# A minibinder against a family 16 glycosyl hydrolase

The surface covered by the binder was rich in tryptophan. On this bacterial family 16 glycosyl hydrolase, it comprised strands bearing aromatic and acidic side chains, flanked by loops rich in glycine and asparagine. The structures and binding effects described here were all computed, and none was measured.

Target sequence: MKNNLTICFLILLCISTSCSNTDEAPVLEPANLTIEIAVSSDGSGLVEITCQADNVIEYTMDTGEDGVELLSNSDGFFSYTYSSTGTYAIEIKAIGSSGRFLRESRTIVIQVGEDTPPADEGYSTPLSYEGMKLIWQDEFNGFSLNETFWNYEIGTGSNGWGNNELQYYREDNTSVSDGYLTIEARKESFNGRSYTSSRLTTEDKFDFSYGRVDIRARLPEGQGIWPALWMLGSNFRSVGWPYCGEIDIMELIGGGEGRDNVVYGTAHWDNNGTKADFGGNTKLSSGKFSDQFYVFTIEWDANTITWYMNDQQFHTMDITPSELSEFRSNFFFIFNVAVGGNWPGSPNATTSFPQRMYVDYIRVFQDE

Starting binder: PIAAFFDGGDGPEGQLANQLYQFNFMRERGVIDPDDDDPNSPLAVFLENFRDILAKMTREELLDFLR

Predicted starting complex, target first:
């Protein structure tokens, strides 16, 4: 279990110019209290609080828990571990030698333990196919993302990653446990955005041309939620989009009936100076992609790309024309959960948070 | 998702072209409902961002785009 601390900075009062009152002036009283709170994100329940103030002999902390005695010390540093998930109203007192004090309250959100892993229900695919070799995989069986395979993309990109997306992408919204990668989209204010999530790539770490790709995932749902499992041509940094080519293995445009039960597969490319695309979709006869695991597959060779959901073909593209030569080059993977954008629209009052995409595995096979 | 990248293609002309491409992409898929007045709809998001891009363009940038 990793110790991941999230530091919250509160309004800091300016440092006052002090006067020395050694000539029997009235006792100086507490002033300029600052409080820094670091809540661990690793599920341990650990909180570290650093208090500073002028003219203080004692700090106390009310943890906000019924029946728990105040913590007390003279240095203003509290390291405390909550045993239960909850929202706690803590109270700090900075007490001077006269008994007078400054008092500040803060509300903190603590999570103890990880979320319950999803049930391992749904479709799955085999670890081998006759005549094919498994050349690369991530089964997400560790306790953290394998950074020899994956990069975190951070921030808001250019104009919401070209799509007017509303989230800030960061590392904290990614976890690996219980055999799953989890990307969690949250409604929370961070760095000027009202939503956070993650975007992961294999750029410069793994790319390939052709083969079968199986991705087993349980998708999020809801208005404005936009999960994707996709690929860009590896020459992206040199030639740009859409010249590099794009293969979207799966996109879901969240938003209830008619949306949470539909996935799309699309290719994008440059057609002689014009952005072009060719895509298809498949709709579940019952249920939603958030109810269980589904497998999203492409089969890709020099002549065709074919998209499958649970081994049911829903789209195919002839890439033999010379203008489609982008699709005869190396590609790398991208996994993300966007919040908002042109295609999904924005979240609304019906959208629940957090939303999670779970990925059980990605496997890449090629002909022997 | 449509990728954005930073090679000088994210100027106002490039942004405008990308938004028009995305609008056509959505329209071809039946996503655009012109009677939908929901401010959270794809149409509303597109219109807001499209107007913002146009508001930032100089006359020269607009003329270059229209060529």
């Amino acid at each position: 279990m990793k110790n991941n601390l999230t530091i919250c900075f509160l309004i800091l009062l300016c440092i006052s110019t002090s006067c020395s009152n050694t000539d029997e002036a009235p006792v100086l009283e507490p002033a300029n209290l600052t409080i820094e709170i670091a809540v661990s994100s690793d599920g341990s329940g650990l909180v570290e609080i650093t208090c500073q103030a002028d003219n203080v002999i004692e700090y106390t902390m009310d943890t906000g828990e019924d029946g728990v005695e105040l913590l007390s010390n003279s240095d203003g540093f509290f390291s405390y571990t909550y045993s239960s998930t909850g929202t706690y109203a803590i109270e700090i007192k900075a007490i001077g030698s006269s008994g007078r004090f400054l008092r500040e309250s803060r509300t903190i959100v603590i999570q103890v333990g990880e979320d319950t892993p999803p049930a391992d229900e749904g479709y799955s695919t085999p670890l081998s196919y006759e005549g094919m070799k498994l050349i690369w995989q991530d089964e997400f069986n560790g306790f953290s993302l394998n950074e020899t395979f994956w990069n975190y993309e951070i921030g808001t990109g250019s104009n919401g990653w070209g799509n007017n997306e509303l989230q800030y992408y960061r590392e904290d919204n990614t976890s690996v446990s219980d055999g799953y990668l989890t990307i969690e989209a949250r409604k929370e204010s961070f760095n000027g955005r009202s939503y956070t999530s993650s975007r992961l790539t294999t750029e410069d770490k793994f790319d390939f041309s052709y083969g079968r790709v199986d991705i087993r995932a349980r998708l999020p749902e809801g208005q404005g939620i936009w999960p994707a499992l996709w690929m860009l041509g590896s020459n992206f940094r040199s030639v740009g989009w859409p010249y590099c080519g794009e293969i979207d293995i799966m996109e879901l445009i969240g938003g209830g009936e008619g949306r949470d039960n539909v996935v799309y597969g699309t290719a994008h490319w440059d057609n002689n100076g014009t952005k072009a695309d060719f895509g298809g979709n498949t709709k579940l006869s019952s249920g939603k992609f958030s109810d269980q695991f589904y497998v999203f597959t492409i089969e890709w060779d020099a002549n065709t790309i074919t998209w499958y959901m649970n081994d049911q073909q829903f789209h195919t593209m002839d890439i033999t024309p010379s203008e489609l030569s982008e699709f005869r080059s190396n590609f790398f993977f991208i996994f993300n959960v966007a919040v908002g954008g042109n295609w999904p629209g924005s979240p609304n009052a019906t959208t629940s948070f957090p939303q999670r995409m779970y990925v059980d595995y990605i496997r890449v096979f090629q002909d022997e | 998702p449509i990728a954005a990248f930073f090679d000088g293609g994210d100027g106002p002309e490039g942004q405008l072209a990308n938004q028009l491409y995305q609008f056509n992409f959505m329209r071809e898929r039946g996503v655009i409902d012109p009677d939908d007045d929901d401010p959270n709809s794809p149409l509303a998001v597109f219109l807001e961002n499209f107007r913002d891009i146009l508001a930032k363009m100089t006359r020269e940038e607009l003329l270059d785009f229209l060529r």

Residues numbered up to 67 belong to the binder, and all higher numbers to the target. The binder reached the target through its N-terminal loop, its first helix, a connecting loop and its second helix.

## The N-terminal loop and first helix

The first mutant combined P1M, D7F and Q22W. The binder's Pro1 had rested against the target's Trp226, Ala228, Trp230 and Glu251, while Asp7 had no lasting contact. Gln22 had hydrogen-bonded to Asn163, Asn342 and the Gly162 backbone. This mutant came out behind the starting design in the prediction. Met1 added backbone hydrogen bonds to Glu246, Asp248 and Glu251, and Phe7 reached Trp241. However, Trp22 lost the hydrogen bond to Asn342, and Met26 lost touch with Asn342 and Trp343. The bulky indole may have disturbed the seating of the helix.

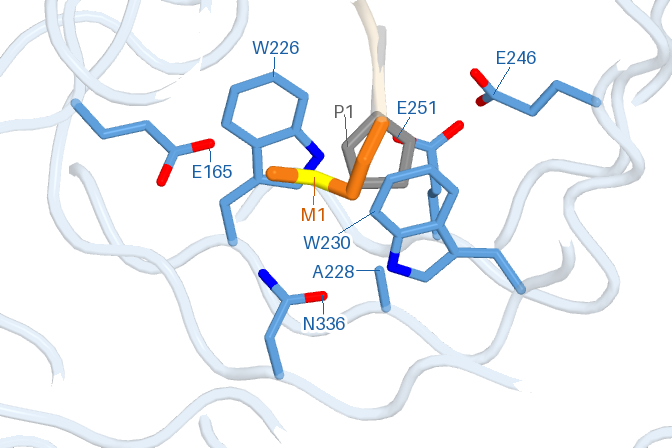
P1M near Trp226, Trp230 and Glu251, with the old side chain gray, the new one orange and target residues blue. Throughout, dashed lines are the polar contacts of just the one model drawn; the text follows the consensus of the predictions, so the two can differ.

A3N, Q19G and R29K came next. Ala3 had nestled against Trp230, Leu232 and Trp241, Gln19 had hydrogen-bonded to Asn164 and Asn342, and Arg29 had formed a salt bridge with Asp277. The prediction put the mutant far behind, with no reliable placement on the target. Asparagine may have been too large or polar for alanine's hydrophobic niche, and glycine tends to weaken helices.

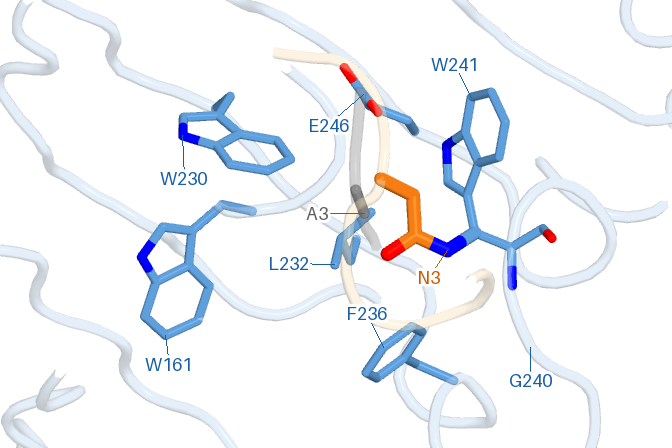
A3N with the target's Trp230, Leu232 and Trp241.

P1R, F25Q and V45P replaced the terminal proline, a phenylalanine lying against His268, Asp277 and Trp343, and a valine touching Gly345. Together they came out far behind in the prediction, and the binding mode was unresolved. Lost ring contacts or a proline within the second helix could each have contributed.

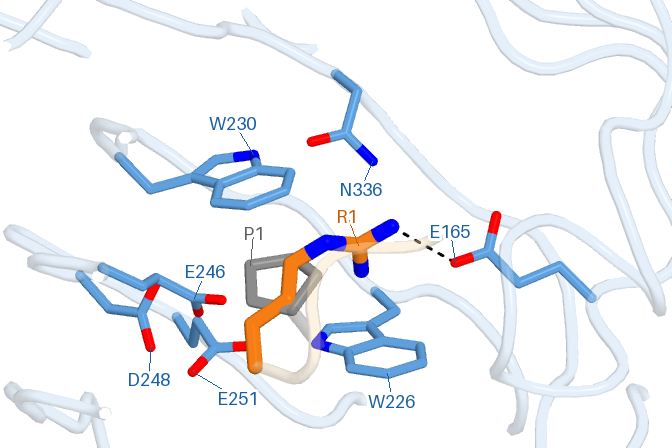
P1R among the target's Trp226, Trp230, Glu246 and Glu251.

Another mutant carried F5W, F25G and E28K. Phe5 had touched the target's Phe236, Phe25 had covered His268 and Trp343, and Glu28 had sat near the like-charged Asp277. It fell far behind in the prediction, without a dependable pose. Any relief of charge repulsion was perhaps outweighed by stripping position 25 to glycine.

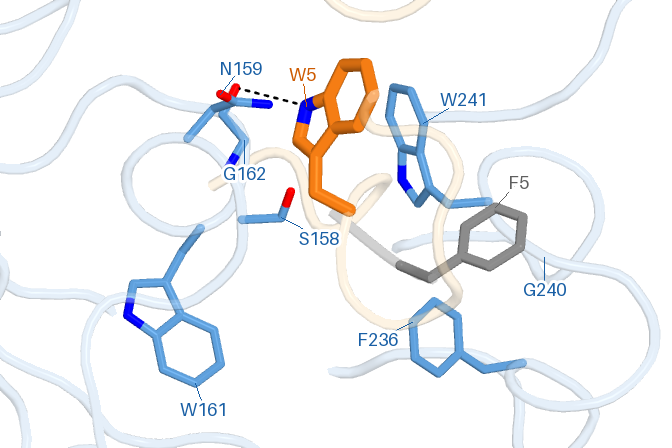
F5W near the target's Trp161, Phe236 and Trp241.

## Contacts with the flanking loops

Q19Y, Q22E and N40H changed both glutamines that bonded to Asn342, along with Asn40, whose backbone paired with that of Ser346. The predicted result was far behind the running best, and no trustworthy complex emerged. Glutamate cannot donate hydrogen bonds as glutamine does, which plausibly mattered beside the Gly162 backbone, though that replacement was not isolated.

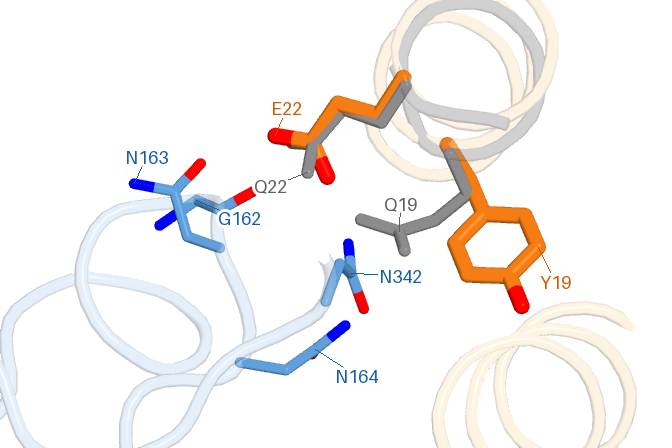
Q22E and Q19Y, laid onto the earlier design's pose, near Gly162, Asn163, Asn164 and Asn342.

In the mutant with A3Y, F5R and V31M, the old side chains had touched the Trp230 and Trp241 niche, Phe236 and Trp343, respectively. It came out far behind in the prediction and could not be placed with confidence. Crowding by tyrosine in an alanine-sized space was one possible cause.

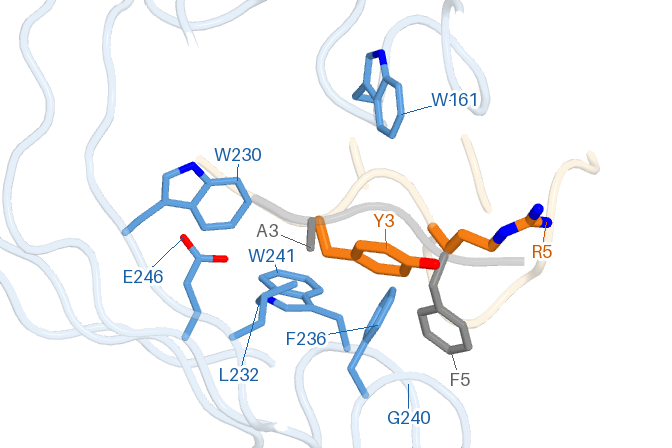
A3Y and F5R with the target's Trp230, Leu232, Phe236 and Trp241.

F5D, E28S and I53V removed the ring against Phe236, the acid near Asp277 and an isoleucine with no persistent target contact. This combination came out ahead in the prediction and became the running best. Asp5 met Gly157, Ser158 and Trp161, hydrogen-bonding to the Ser158 backbone, while neither Ser28 nor Val53 held a contact. Elsewhere, Arg29 reached Trp343, Asn40 reached Asn348, and Asn49 bonded to Asn342. Reduced repulsion and the new hydrogen bonds may have helped, but their shares could not be separated.

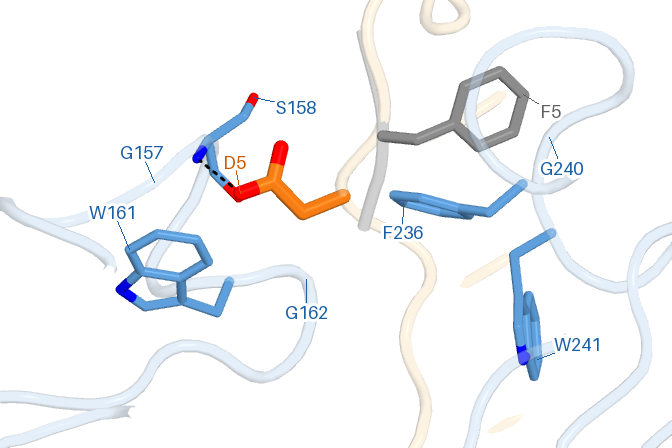
F5D near the target's Gly157, Ser158, Trp161 and Phe236.

Q15I, V31T and F46W were added to that design. Gln15 had only grazed Asn159, Phe46 had brushed Asn342, and Val31 had leaned on Trp343. In the prediction the mutant came out ahead, so these replacements were also carried forward. Ile15 and Trp46 made fuller contact with the same asparagines, and Pro42 gained Pro344. Thr31 touched Ile253 and hydrogen-bonded to Trp343, its hydroxyl offering a polar group within a valine-like shape. The gain probably came from tightening the edges of the interface.

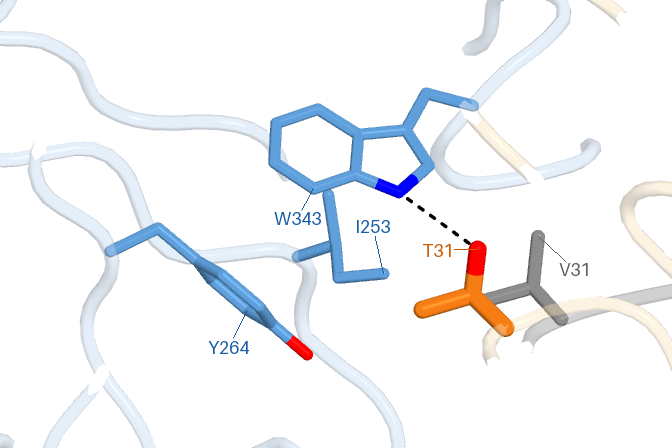
V31T with the target's Ile253, Tyr264 and Trp343.

## Around the target's Trp241 and His268

The next replacements were I2Y, Y21K and N49L. Ile2 had lain against Trp241 and His268, with its backbone bonded to Asn163. Tyr21 had contacted Trp241 and Lys275 and hydrogen-bonded to His268 and Asp277, while Asn49 had touched Asn164 and bonded to Asn342. The mutant landed far behind in the prediction, its pose uncertain. Lysine probably could not reproduce tyrosine's pairing of ring and hydroxyl, and leucine has no side-chain group for hydrogen bonding.

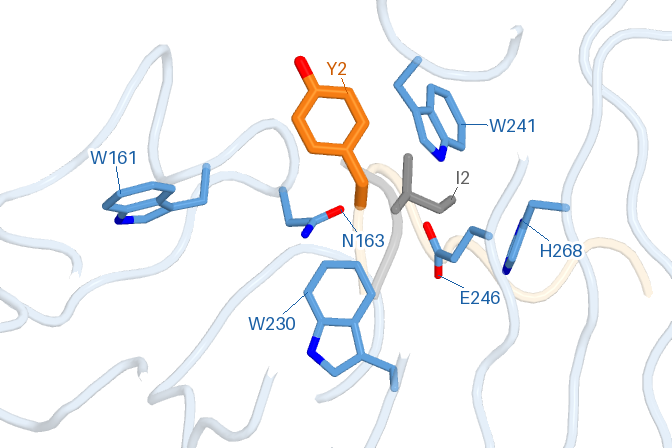
I2Y near the target's Asn163, Trp241 and His268.

A3V, M26N and V45L altered the alanine beside Trp230, the methionine against Asn342 and Trp343, and the valine at Gly345. Though fairly modest changes, they came out far behind in the prediction, leaving no credible binding mode. Even valine may have overfilled the niche, or the shorter, polar Asn26 may have left Trp343 poorly covered.

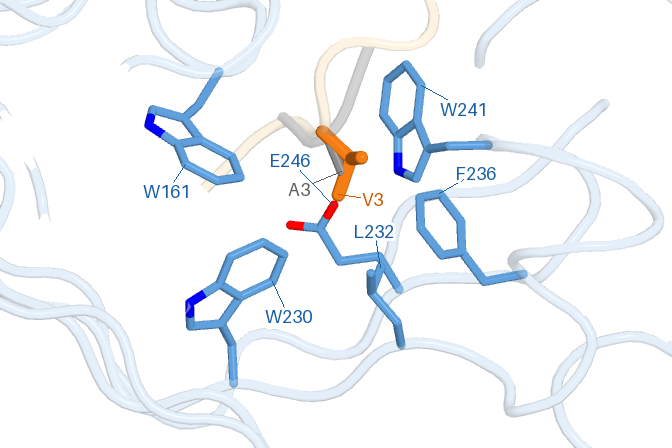
A3V with the target's Trp230, Leu232 and Trp241.

Q19N, F25Y and S41L shortened the glutamine bonded to Asn342, added a hydroxyl to the ring against His268, Asp277 and Trp343, and enlarged a serine that skimmed Gly345. The prediction placed this mutant behind. Asn19 and Tyr25 kept the same partners, Leu41 made only glancing contacts, and Ile2 slipped away from His268. These small differences did not clearly explain the setback.

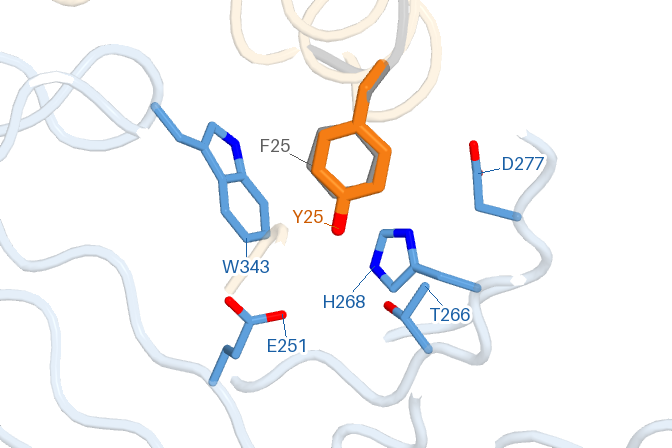
F25Y near the target's His268, Asp277 and Trp343.

## The N-terminal loop and its neighbours

P1M and D7F returned, now with D5F. In the running best, Pro1 still sat by Trp226 and Trp230, Asp5 bonded to the Ser158 backbone, and Asp7 touched Trp241 and formed a salt bridge with Lys275. The mutant came out about level in the prediction and was not carried forward. Met1 again bonded through its backbone to the acidic cluster, Phe5 met Trp161 and Phe236, and Phe7 had no lasting partner. Gains and losses may have cancelled. The tie also cast suspicion on Q22W in the first mutant, although the backgrounds differed.

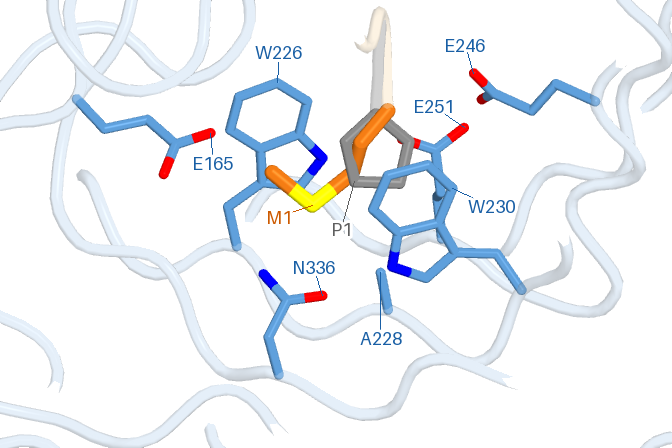
P1M with the target's Trp226, Trp230, Glu246 and Glu251.

P1S, A3G and Y21H trimmed side chains that had lain against Trp226, Trp230 and Trp241, including the tyrosine bonded to His268 and Asp277. They came out far behind in the prediction, and the binder's position was poorly defined. Smaller residues probably left the tryptophans less covered, while glycine may have loosened the loop.

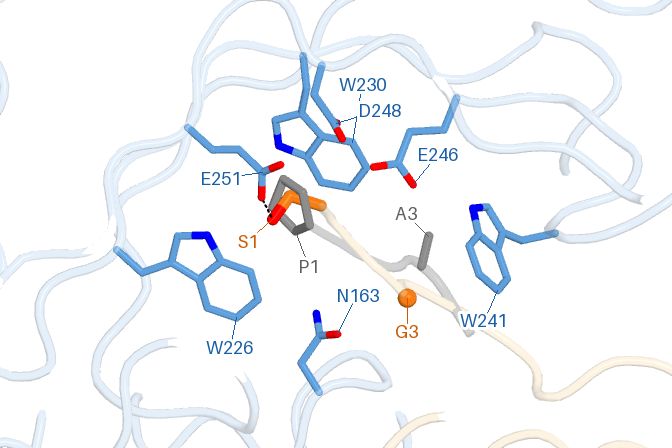
P1S and A3G near the target's Trp226, Trp230 and Trp241.

With A4Y, D7T and R29N, the residues replaced were Ala4 against Trp241, Asp7 paired with Lys275, and Arg29, which paired with Asp277 and touched Tyr264 and Trp343. This mutant finished behind in the prediction. Tyr4 contacted Trp161 instead, Thr7 held no contact, and Asn29 kept only Trp343. Asn40 gained a bond to the Pro347 backbone, but Asp5 lost Ser158 and Ile2 lost His268. Forfeiting the salt bridges and shifting the loop were likely costs.

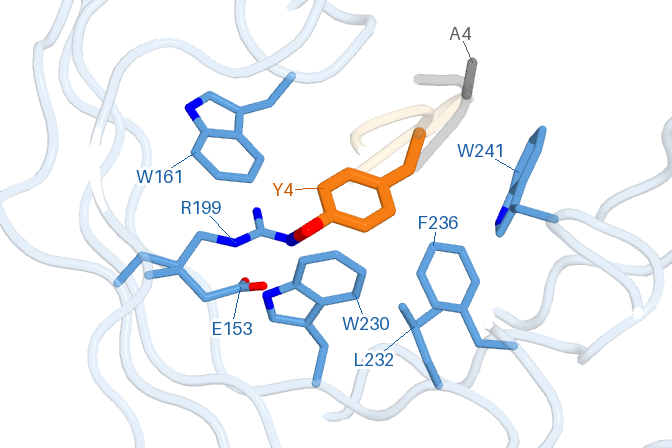
A4Y among the target's Trp161, Phe236 and Trp241.

D10P, Q19I and Y21R changed an aspartate at the fringe of Ser158, the glutamine bonded to Asn342, and the tyrosine spanning Trp241, His268 and Asp277. The mutant came out far behind in the prediction, with no convincing pose. Isoleucine could not supply glutamine's hydrogen bond, and arginine may have fitted poorly beside Lys275.

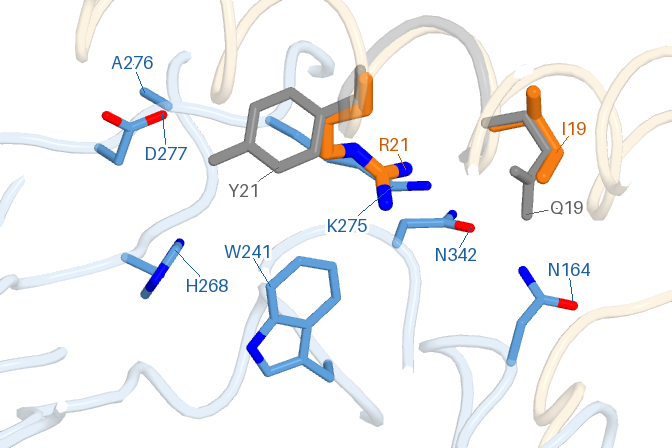
Y21R and Q19I, laid onto the earlier design's pose, near Trp241, His268, Asp277 and Asn342.

## The whole interface

The best design overall carried F5D, Q15I, E28S, V31T, F46W and I53V. It came out ahead of the starting binder in the prediction, with a confidently modelled interface.

Final binder: PIAADFDGGDGPEGILANQLYQFNFMRSRGTIDPDDDDPNSPLAVWLENFRDVLAKMTREELLDFLR

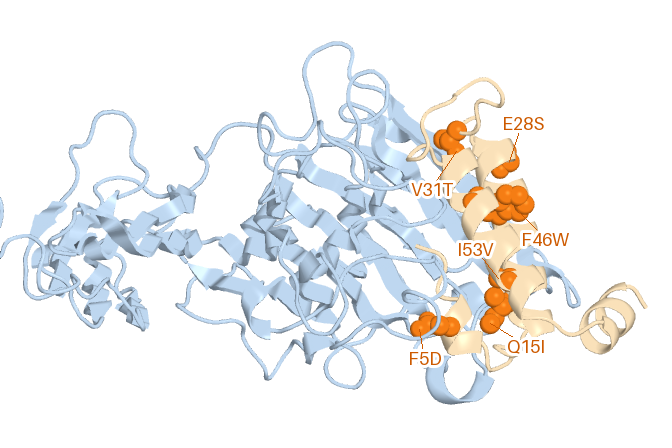
The final complex, with the target pale blue, the binder pale orange and side chains that differ from the start as orange spheres.

Because replacements always came in groups, each positional preference was an inference. Against the target's tryptophans, the predictions favored proline or methionine at binder position 1, isoleucine at 2 and alanine at 3. Along the first helix they favored Tyr21 for its ring and hydroxyl, Phe25 and Met26 against Trp343, and Gln19 and Gln22 for hydrogen bonds to the asparagine-rich loops. Arg29 suited the target's Asp277, as did an uncharged position 28. At the edges, Ile15, Thr31 and Trp46 were favored together, while positions 5 and 7 appeared to accept either aspartate or phenylalanine.

The predictions argued against resizing Ala3, replacing Tyr21 with a basic residue or histidine, removing the ring at position 25, or giving up the amides at 19 and 22. Overall, they favored preserving these central contacts and refining the rim.